Sequence variants of a minibinder against an actinomycete thioesterase domain-containing protein

The starting design was a 75-residue minibinder that laid two helices against a thioesterase domain-containing protein from Actinomycetes. All structures and outcomes described here are computed predictions, untested by experiment.

Target sequence: MSEPQEAIIPPDFSAPFDREIGLQFTELSPDGARARLEVTPKLLQPMGLVHGGVYCSMIESMASVAAYTWLATRGGGNVVGVNNNTDFLRSIGSGTVYGVVEPIHRGRSQQLWLVTITDDDDRVVARGQVRLQNLEVRNT

Starting binder sequence: SVERLRRRVAQTERNIESTPGTILYLGAVARDQERAGRYEDARDNRRKVAELERIKAEYIAELERVRAELARALQ

Here is the predicted structure of the unmutated complex.
């Protein structure tokens, strides 16, 4: 009897790398995004915990997608990441992680976004800030 | 019940609200791909946008139906 939650974001929405690690966006707007990622064995470091690079990649992708989406409301253009400062706050080896990205600063030249990653128990496992450079739109 | 209808309204609203961001993102990607001469990739993304527009319209129609049902249940 349960109604399936239809995925509003296409399964092939994500970049090839994001798809490979299992990153699934679940909400997107100019003001933020949400995503989830199931922990699978290929994401683990040798001691059986999620590799920190997975969180770095998730944080980078979420911030980039949100930043690009917001910039599309301001005349458009590309964004490129110029800094990713990620803290790893809790180790886990299984389950699902959830990301929420929200803006810190959205300027003419640069954007800064905060991404918080939580586990199934709503504990923060990683947190990062990503600074991105807006690039000019060319009409030629 | 009223509670069931309220949950359906909320879920449909969330589905509608999350669709415009995705449409905006993919449309912007398609435009940038066209500027770069990547026309096949752009067409793929524009097809996705068209499908999302259709799905959004379906959710809008569903929301109208569920809201009408809820309004009747509250009278």
């Amino acid at each position: 009897m349960s109604e399936p939650q239809e995925a509003i974001i296409p399964p092939d929405f994500s970049a090839p790398f994001d798809r490979e690690i299992g990153l699934q966006f679940t909400e997107l707007s100019p003001d933020g995004a949400r995503a989830r990622l199931e922990v699978t064995p290929k994401l683990l470091q040798p001691m059986g915990l999620v590799h920190g690079g997975v969180y770095c990649s998730m944080i980078e992708s979420m911030a980039s997608v949100a930043a690009y989406t917001w910039l599309a409301t301001r005349g458009g253009g590309n964004v490129v990441g110029v800094n990713n400062n990620t803290d790893f706050l809790r180790s886990i080896g299984s389950g699902t992680v959830y990301g929420v990205v929200e803006p810190i600063h959205r300027g003419r030249s640069q954007q800064l976004w905060l991404v918080t990653i939580t586990d199934d128990d709503d504990r923060v496992v990683a947190r990062g800030q990503v600074r991105l450079q807006n690039l000019e739109v060319r009409n030629t | 019940s009223v509670e069931r209808l309220r949950r359906r309204v909320a879920q449909t609203e969330r589905n509608i609200e999350s669709t415009p961001g995705t449409i905006l993102y993919l449309g912007a990607v398609a435009r940038d791909q066209e500027r770069a001469g990547r026309y096949e990739d752009a067409r793929d993304n524009r097809r996705k946008v068209a499908e999302l527009e259709r799905i959004k319209a379906e959710y809008i129609a569903e929301l109208e139906r569920v809201r009408a049902e809820l309004a009747r249940a509250l009278q």

The binder's first helix supplied most of the interface. Its Gln11, Asn15, Thr19, Thr22 and Leu26 followed the target's N-terminal loop from Gln5 to Phe13. Binder Tyr25 sat among target Phe13, Leu28, Val65 and Tyr68, while binder Leu24, Ala28, Val29 and Asp32 faced the target helix bearing Tyr68. From the second helix, Lys48 formed a salt bridge with target Asp12, and Leu52 and Tyr59 rested on target Pro10 and Ile8, respectively.

The first design carried S18T, which left the predicted interaction undisturbed. Binder Ser18, in the first helix, only grazed target Ile8 and the strand from Thr26 to Leu28. Threonine settled against target Glu27, but this brought no clear benefit, and the starting design remained the running best.

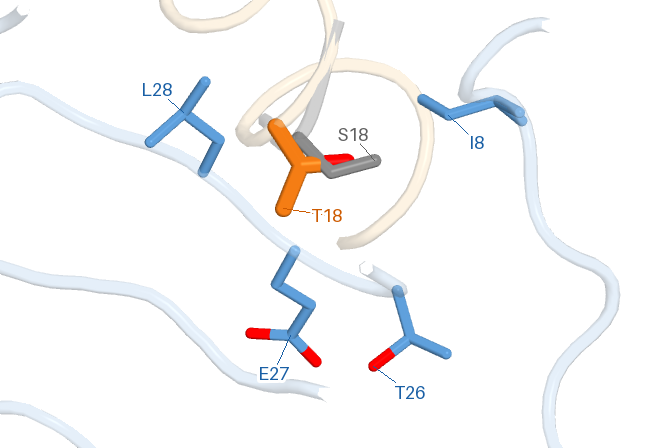
S18T is shown near target Ile8, Thr26, Glu27 and Leu28, with the old side chain gray, the new one orange and the target residues blue. The close-ups each come from a single predicted structure, whose polar contacts are dashed; the text counts only contacts that most of the models share.

For the A28M design, expected binding was on par with the running best's. Methionine kept the backbone hydrogen bond and packing with target Tyr68 and also reached target Ala72. Binder Lys48 gained contact with target Pro10, while binder Leu24 left target Thr69. The changes may have offset one another, and alanine stayed.

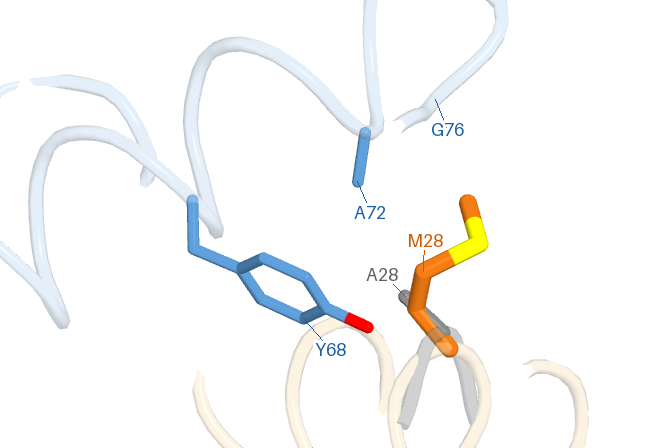
A28M is shown with target Tyr68, Ala72 and Gly76.

Applied to the running best, T22H was predicted to favor binding. Binder Thr22 had touched target Ile9 and Phe13, whereas the larger histidine ring spanned target Ile9, Phe25 and Leu28, a reach that may explain the gain. Target Phe13 exchanged binder Tyr25 and Leu26 for Lys48 and Glu51 of the second helix, and the salt bridge to target Asp12 was lost. The mutation was carried forward.

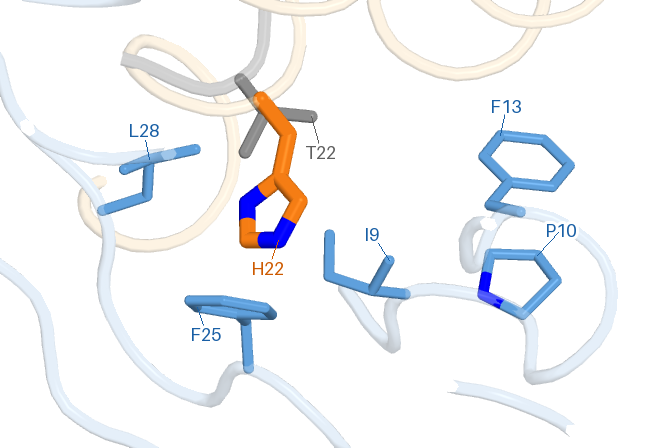
T22H is shown with target Ile9, Pro10, Phe13, Phe25 and Leu28.

With E17K, the binder was expected to bind just as tightly. Neither glutamate nor lysine made a lasting target contact from this first-helix position, which probably explains why reversing the charge mattered so little. Glutamate was retained.

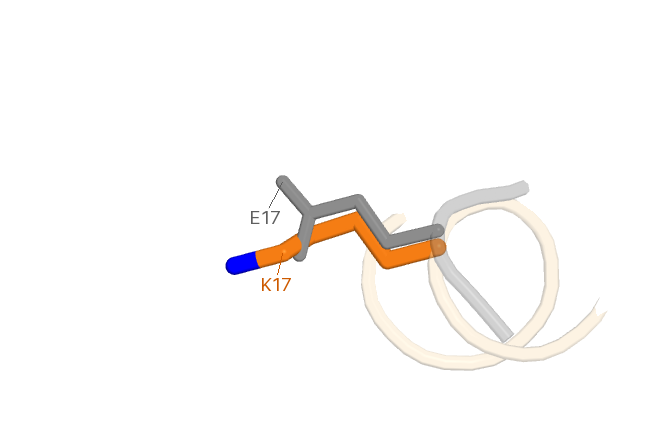
E17K is shown with no target residue near enough to draw.

The predicted affinity conferred by P20A/V29K exceeded that of the running best. Binder position 20 had no stable target contact before or after, and Lys29 met target Tyr68 as valine had. Farther along the helix, binder Arg8 and Gln11 reached target Pro4 and binder Asn15 hydrogen-bonded to the backbone of target Gln5, although contacts with target Phe25 and Pro30 were lost. Removing a proline may have relaxed the helix, but neither mutation was tested alone. Both were kept.

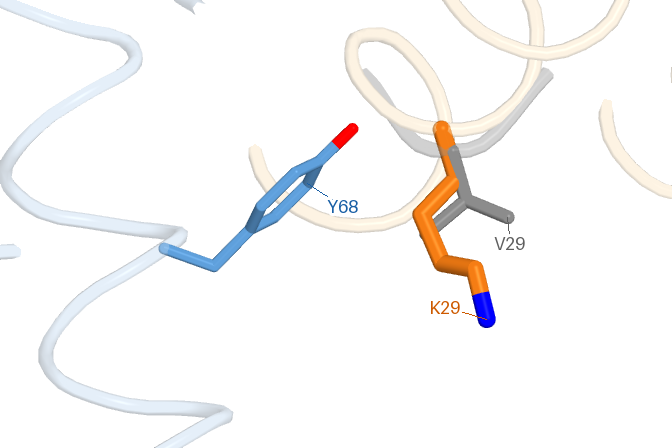
V29K is shown with target Tyr68.

The model indicated that H22T, a return to the original residue, strengthened the interface with the target. Threonine gave up histidine's contacts with target Ile9 and Leu28 and lay against target Phe13. Binder Lys48 traded a hydrogen bond to the backbone of target Asp12 for packing against target Pro10, and binder Tyr59 left target Ala7. Since histidine had been favored earlier, the preference here apparently depended on the surrounding sequence. This design, the start plus P20A/V29K, became the running best.

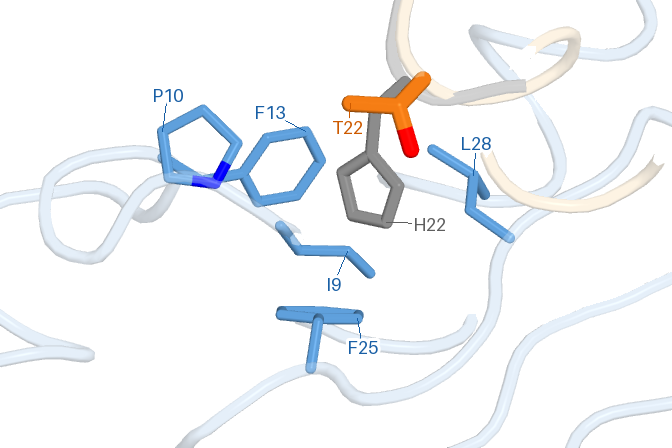
H22T is shown with target Ile9, Pro10, Phe13, Phe25 and Leu28.

Due to S18T, now made in this background, the modelled interaction was reinforced. Binder Ser18 by then touched target Glu27 and hydrogen-bonded to the backbone of target Leu28. Threonine preserved both interactions and added target Ala7 and Ile9, while binder Thr22 lost target Phe13. The extra methyl group, neutral in the starting design, plausibly became useful once this position was seated against the strand. The mutation was adopted.

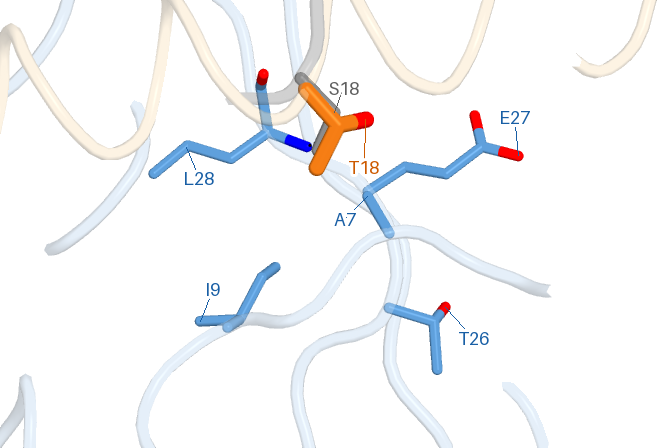
S18T is shown with target Ala7, Ile9, Glu27 and Leu28.

For the L24I design, binding was expected to match the running best's. Binder Leu24 lay against target Thr69 and Ala72. Isoleucine kept the former and exchanged the latter for target Pro30 and Thr73, and binder Thr22 regained target Phe13. This surface seemed to accept either hydrophobic shape, and leucine stayed.

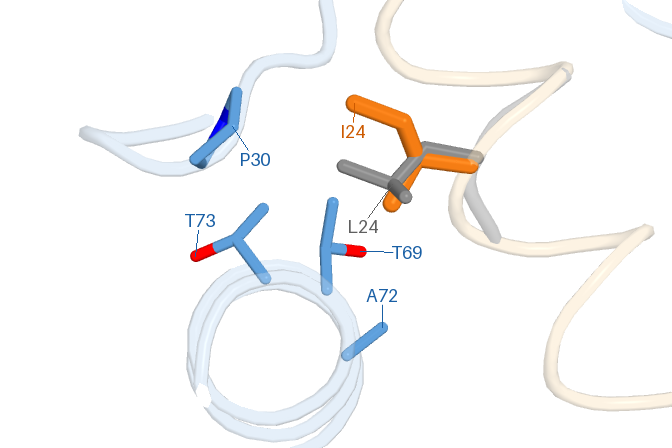
L24I is shown with target Pro30, Thr69, Ala72 and Thr73.

Applied to the running best, T18M/Y25Q strongly disfavored predicted binding. The binder could not be placed reliably, so no new contacts could be read. Methionine removed the small hydroxyl-bearing side chain beside the target strand, and glutamine removed the aromatic ring from among target Phe13, Leu28, Val65 and Tyr68. Either loss could have been responsible, and the pair was discarded.

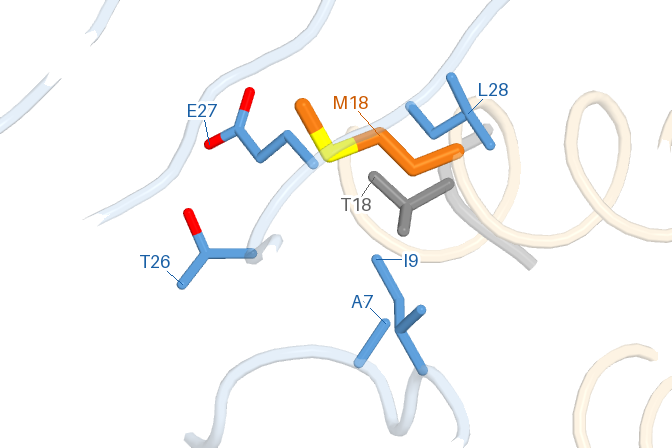
T18M is shown laid onto the earlier design's pose, with target Ala7, Ile9, Glu27 and Leu28.

With T18H, the binder was expected to bind far less tightly. Histidine still touched target Ala7 and Glu27, but lost target Ile9 and the hydrogen bond to the backbone of target Leu28. The ring was probably too bulky to reproduce threonine's fit between loop and strand, and Thr18 was retained.

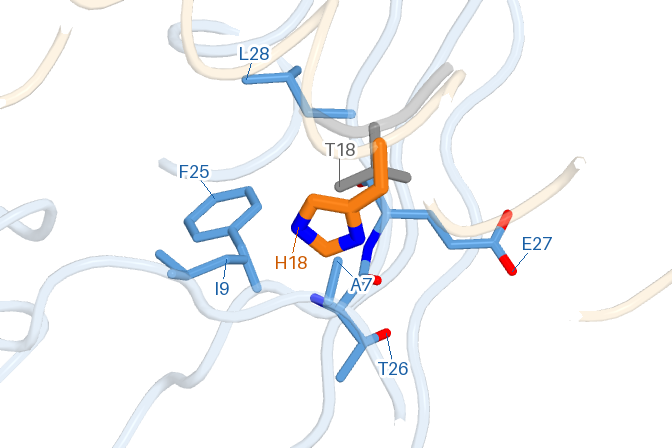
T18H is shown with target Ala7, Ile9, Glu27 and Leu28.

The computed affinity conferred by K48V trailed that of the running best by a wide margin. Binder Lys48 had lain along target Pro10 and paired its charge with target Asp12. Short, uncharged valine only brushed the proline and could form no salt bridge, and binder Tyr25 also lost target Leu28. Lysine, which was kept, appeared to tether the second helix to the target loop.

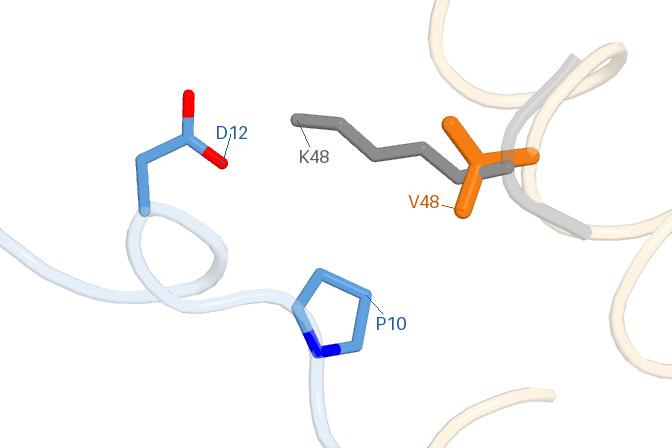
K48V is shown with target Pro10 and Asp12.

According to the model, Y25I/D32L greatly weakened the interface. Binder Ile25 kept target Phe13 and Tyr68 and gained Thr69, but no longer reached target Leu28 or Val65. Binder Leu32 replaced aspartate's hydrogen bond to target Tyr68 with packing against target Tyr68, Gly77, Asn78 and Val137. Binder Ala28 also lost its backbone hydrogen bond to that tyrosine, and binder Leu26 left target Phe13. New packing, including some by binder Thr18 and Thr22, evidently did not compensate. The cost could not be assigned to one mutation, and neither was kept.

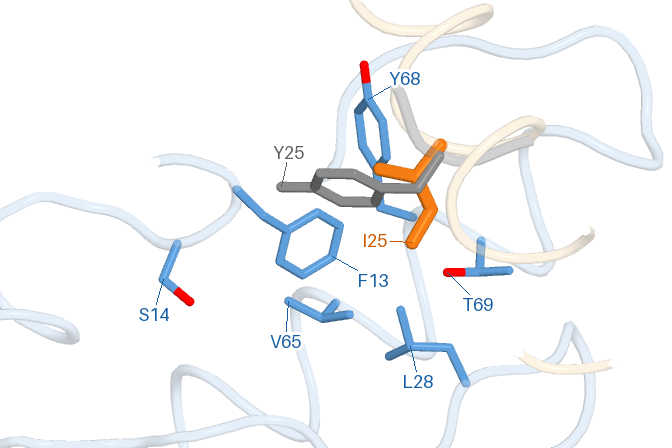
Y25I is shown with target Phe13, Leu28, Val65, Tyr68 and Thr69.

R35L left the predicted interaction undisturbed. Binder Arg35, late in the first helix, rested against target Val137, which the shorter leucine scarcely reached. That peripheral contact seemed to contribute little, and the running best was unchanged.

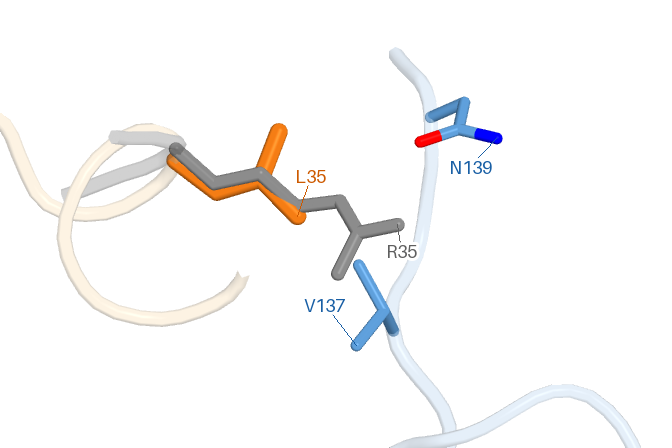
R35L is shown with target Val137 and Asn139.

For the K29M design, expected binding was level with the running best's. Binder Lys29 at this stage held target Tyr68 only through a backbone hydrogen bond, which methionine kept while adding some packing. A main-chain bond can survive many substitutions, and valine had made this one too. Lysine stayed, although its charge appeared dispensable.

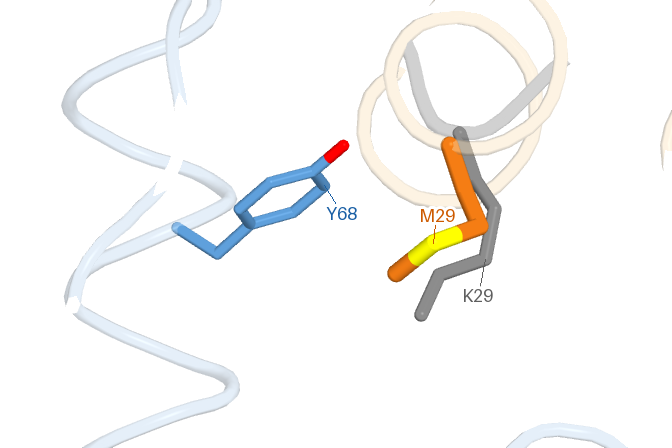
K29M is shown with target Tyr68.

Applied to the running best, Y25T was predicted to disfavor binding severely, and it was rejected. No dependable bound arrangement emerged. Threonine was presumably too short to fill the hydrophobic space among target Phe13, Leu28, Val65 and Tyr68. This single mutation showed that replacing binder Tyr25 could suffice for a large predicted loss, though it did not clear the partner mutations in the earlier pairs.

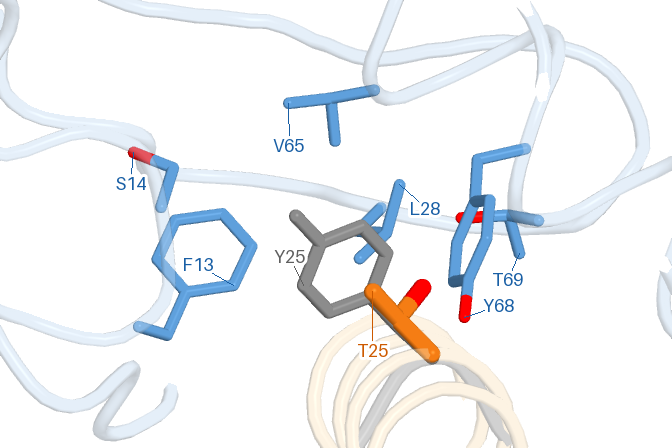
Y25T is shown laid onto the earlier design's pose, with target Phe13, Leu28, Val65 and Tyr68.

With E17D/L26H, the binder was expected to bind less tightly. Binder Glu17 had come to rest on target Ser29, whereas the shorter aspartate only skimmed target Leu28. The more polar His26 lost most of leucine's contact with target Phe13. Binder Thr22 picked up that ring, but binder Lys48 slipped off target Pro10. Either mutation may have contributed, and both were dropped.

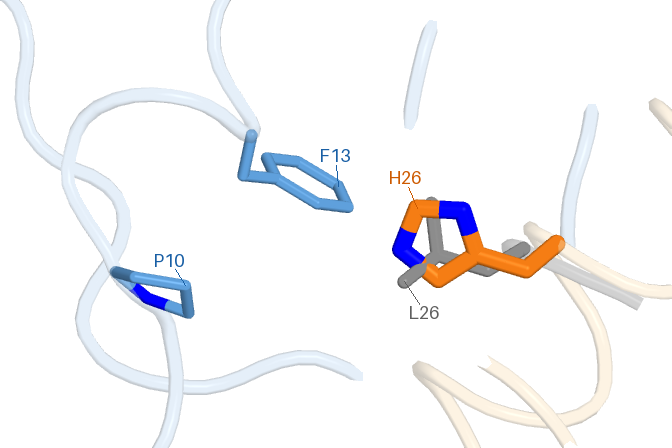
L26H is shown with target Pro10 and Phe13.

The best design overall carried S18T/P20A/V29K. Its interface was predicted with confidence, and it ranked far above the start.

Final binder sequence: SVERLRRRVAQTERNIETTAGTILYLGAKARDQERAGRYEDARDNRRKVAELERIKAEYIAELERVRAELARALQ

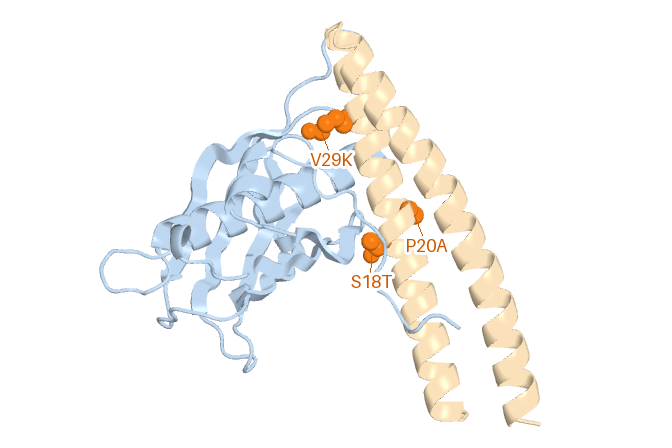
The final complex is shown with the target pale blue, the binder pale orange and the side chains that differ from the start as orange spheres.

Against this target, the predictions favored a large aromatic side chain, tyrosine, at binder position 25, set among target Phe13, Leu28, Val65 and Tyr68. They favored threonine at binder position 18 once it could hydrogen-bond to the target strand, and a long, positive lysine at position 48 to meet target Pro10 and Asp12. P20A/V29K helped as a pair. Evidence from paired mutations also supported, less directly, keeping hydrophobic Leu26 against target Phe13 and the hydrogen bond from Asp32 to target Tyr68.

Binder positions 24, 28, 29 and 35 tolerated the substitutions tried, and the preference at position 22 shifted with context. The changes to avoid, by these predictions, were a smaller nonaromatic residue at 25, a bulky one at 18 and a short uncharged one at 48.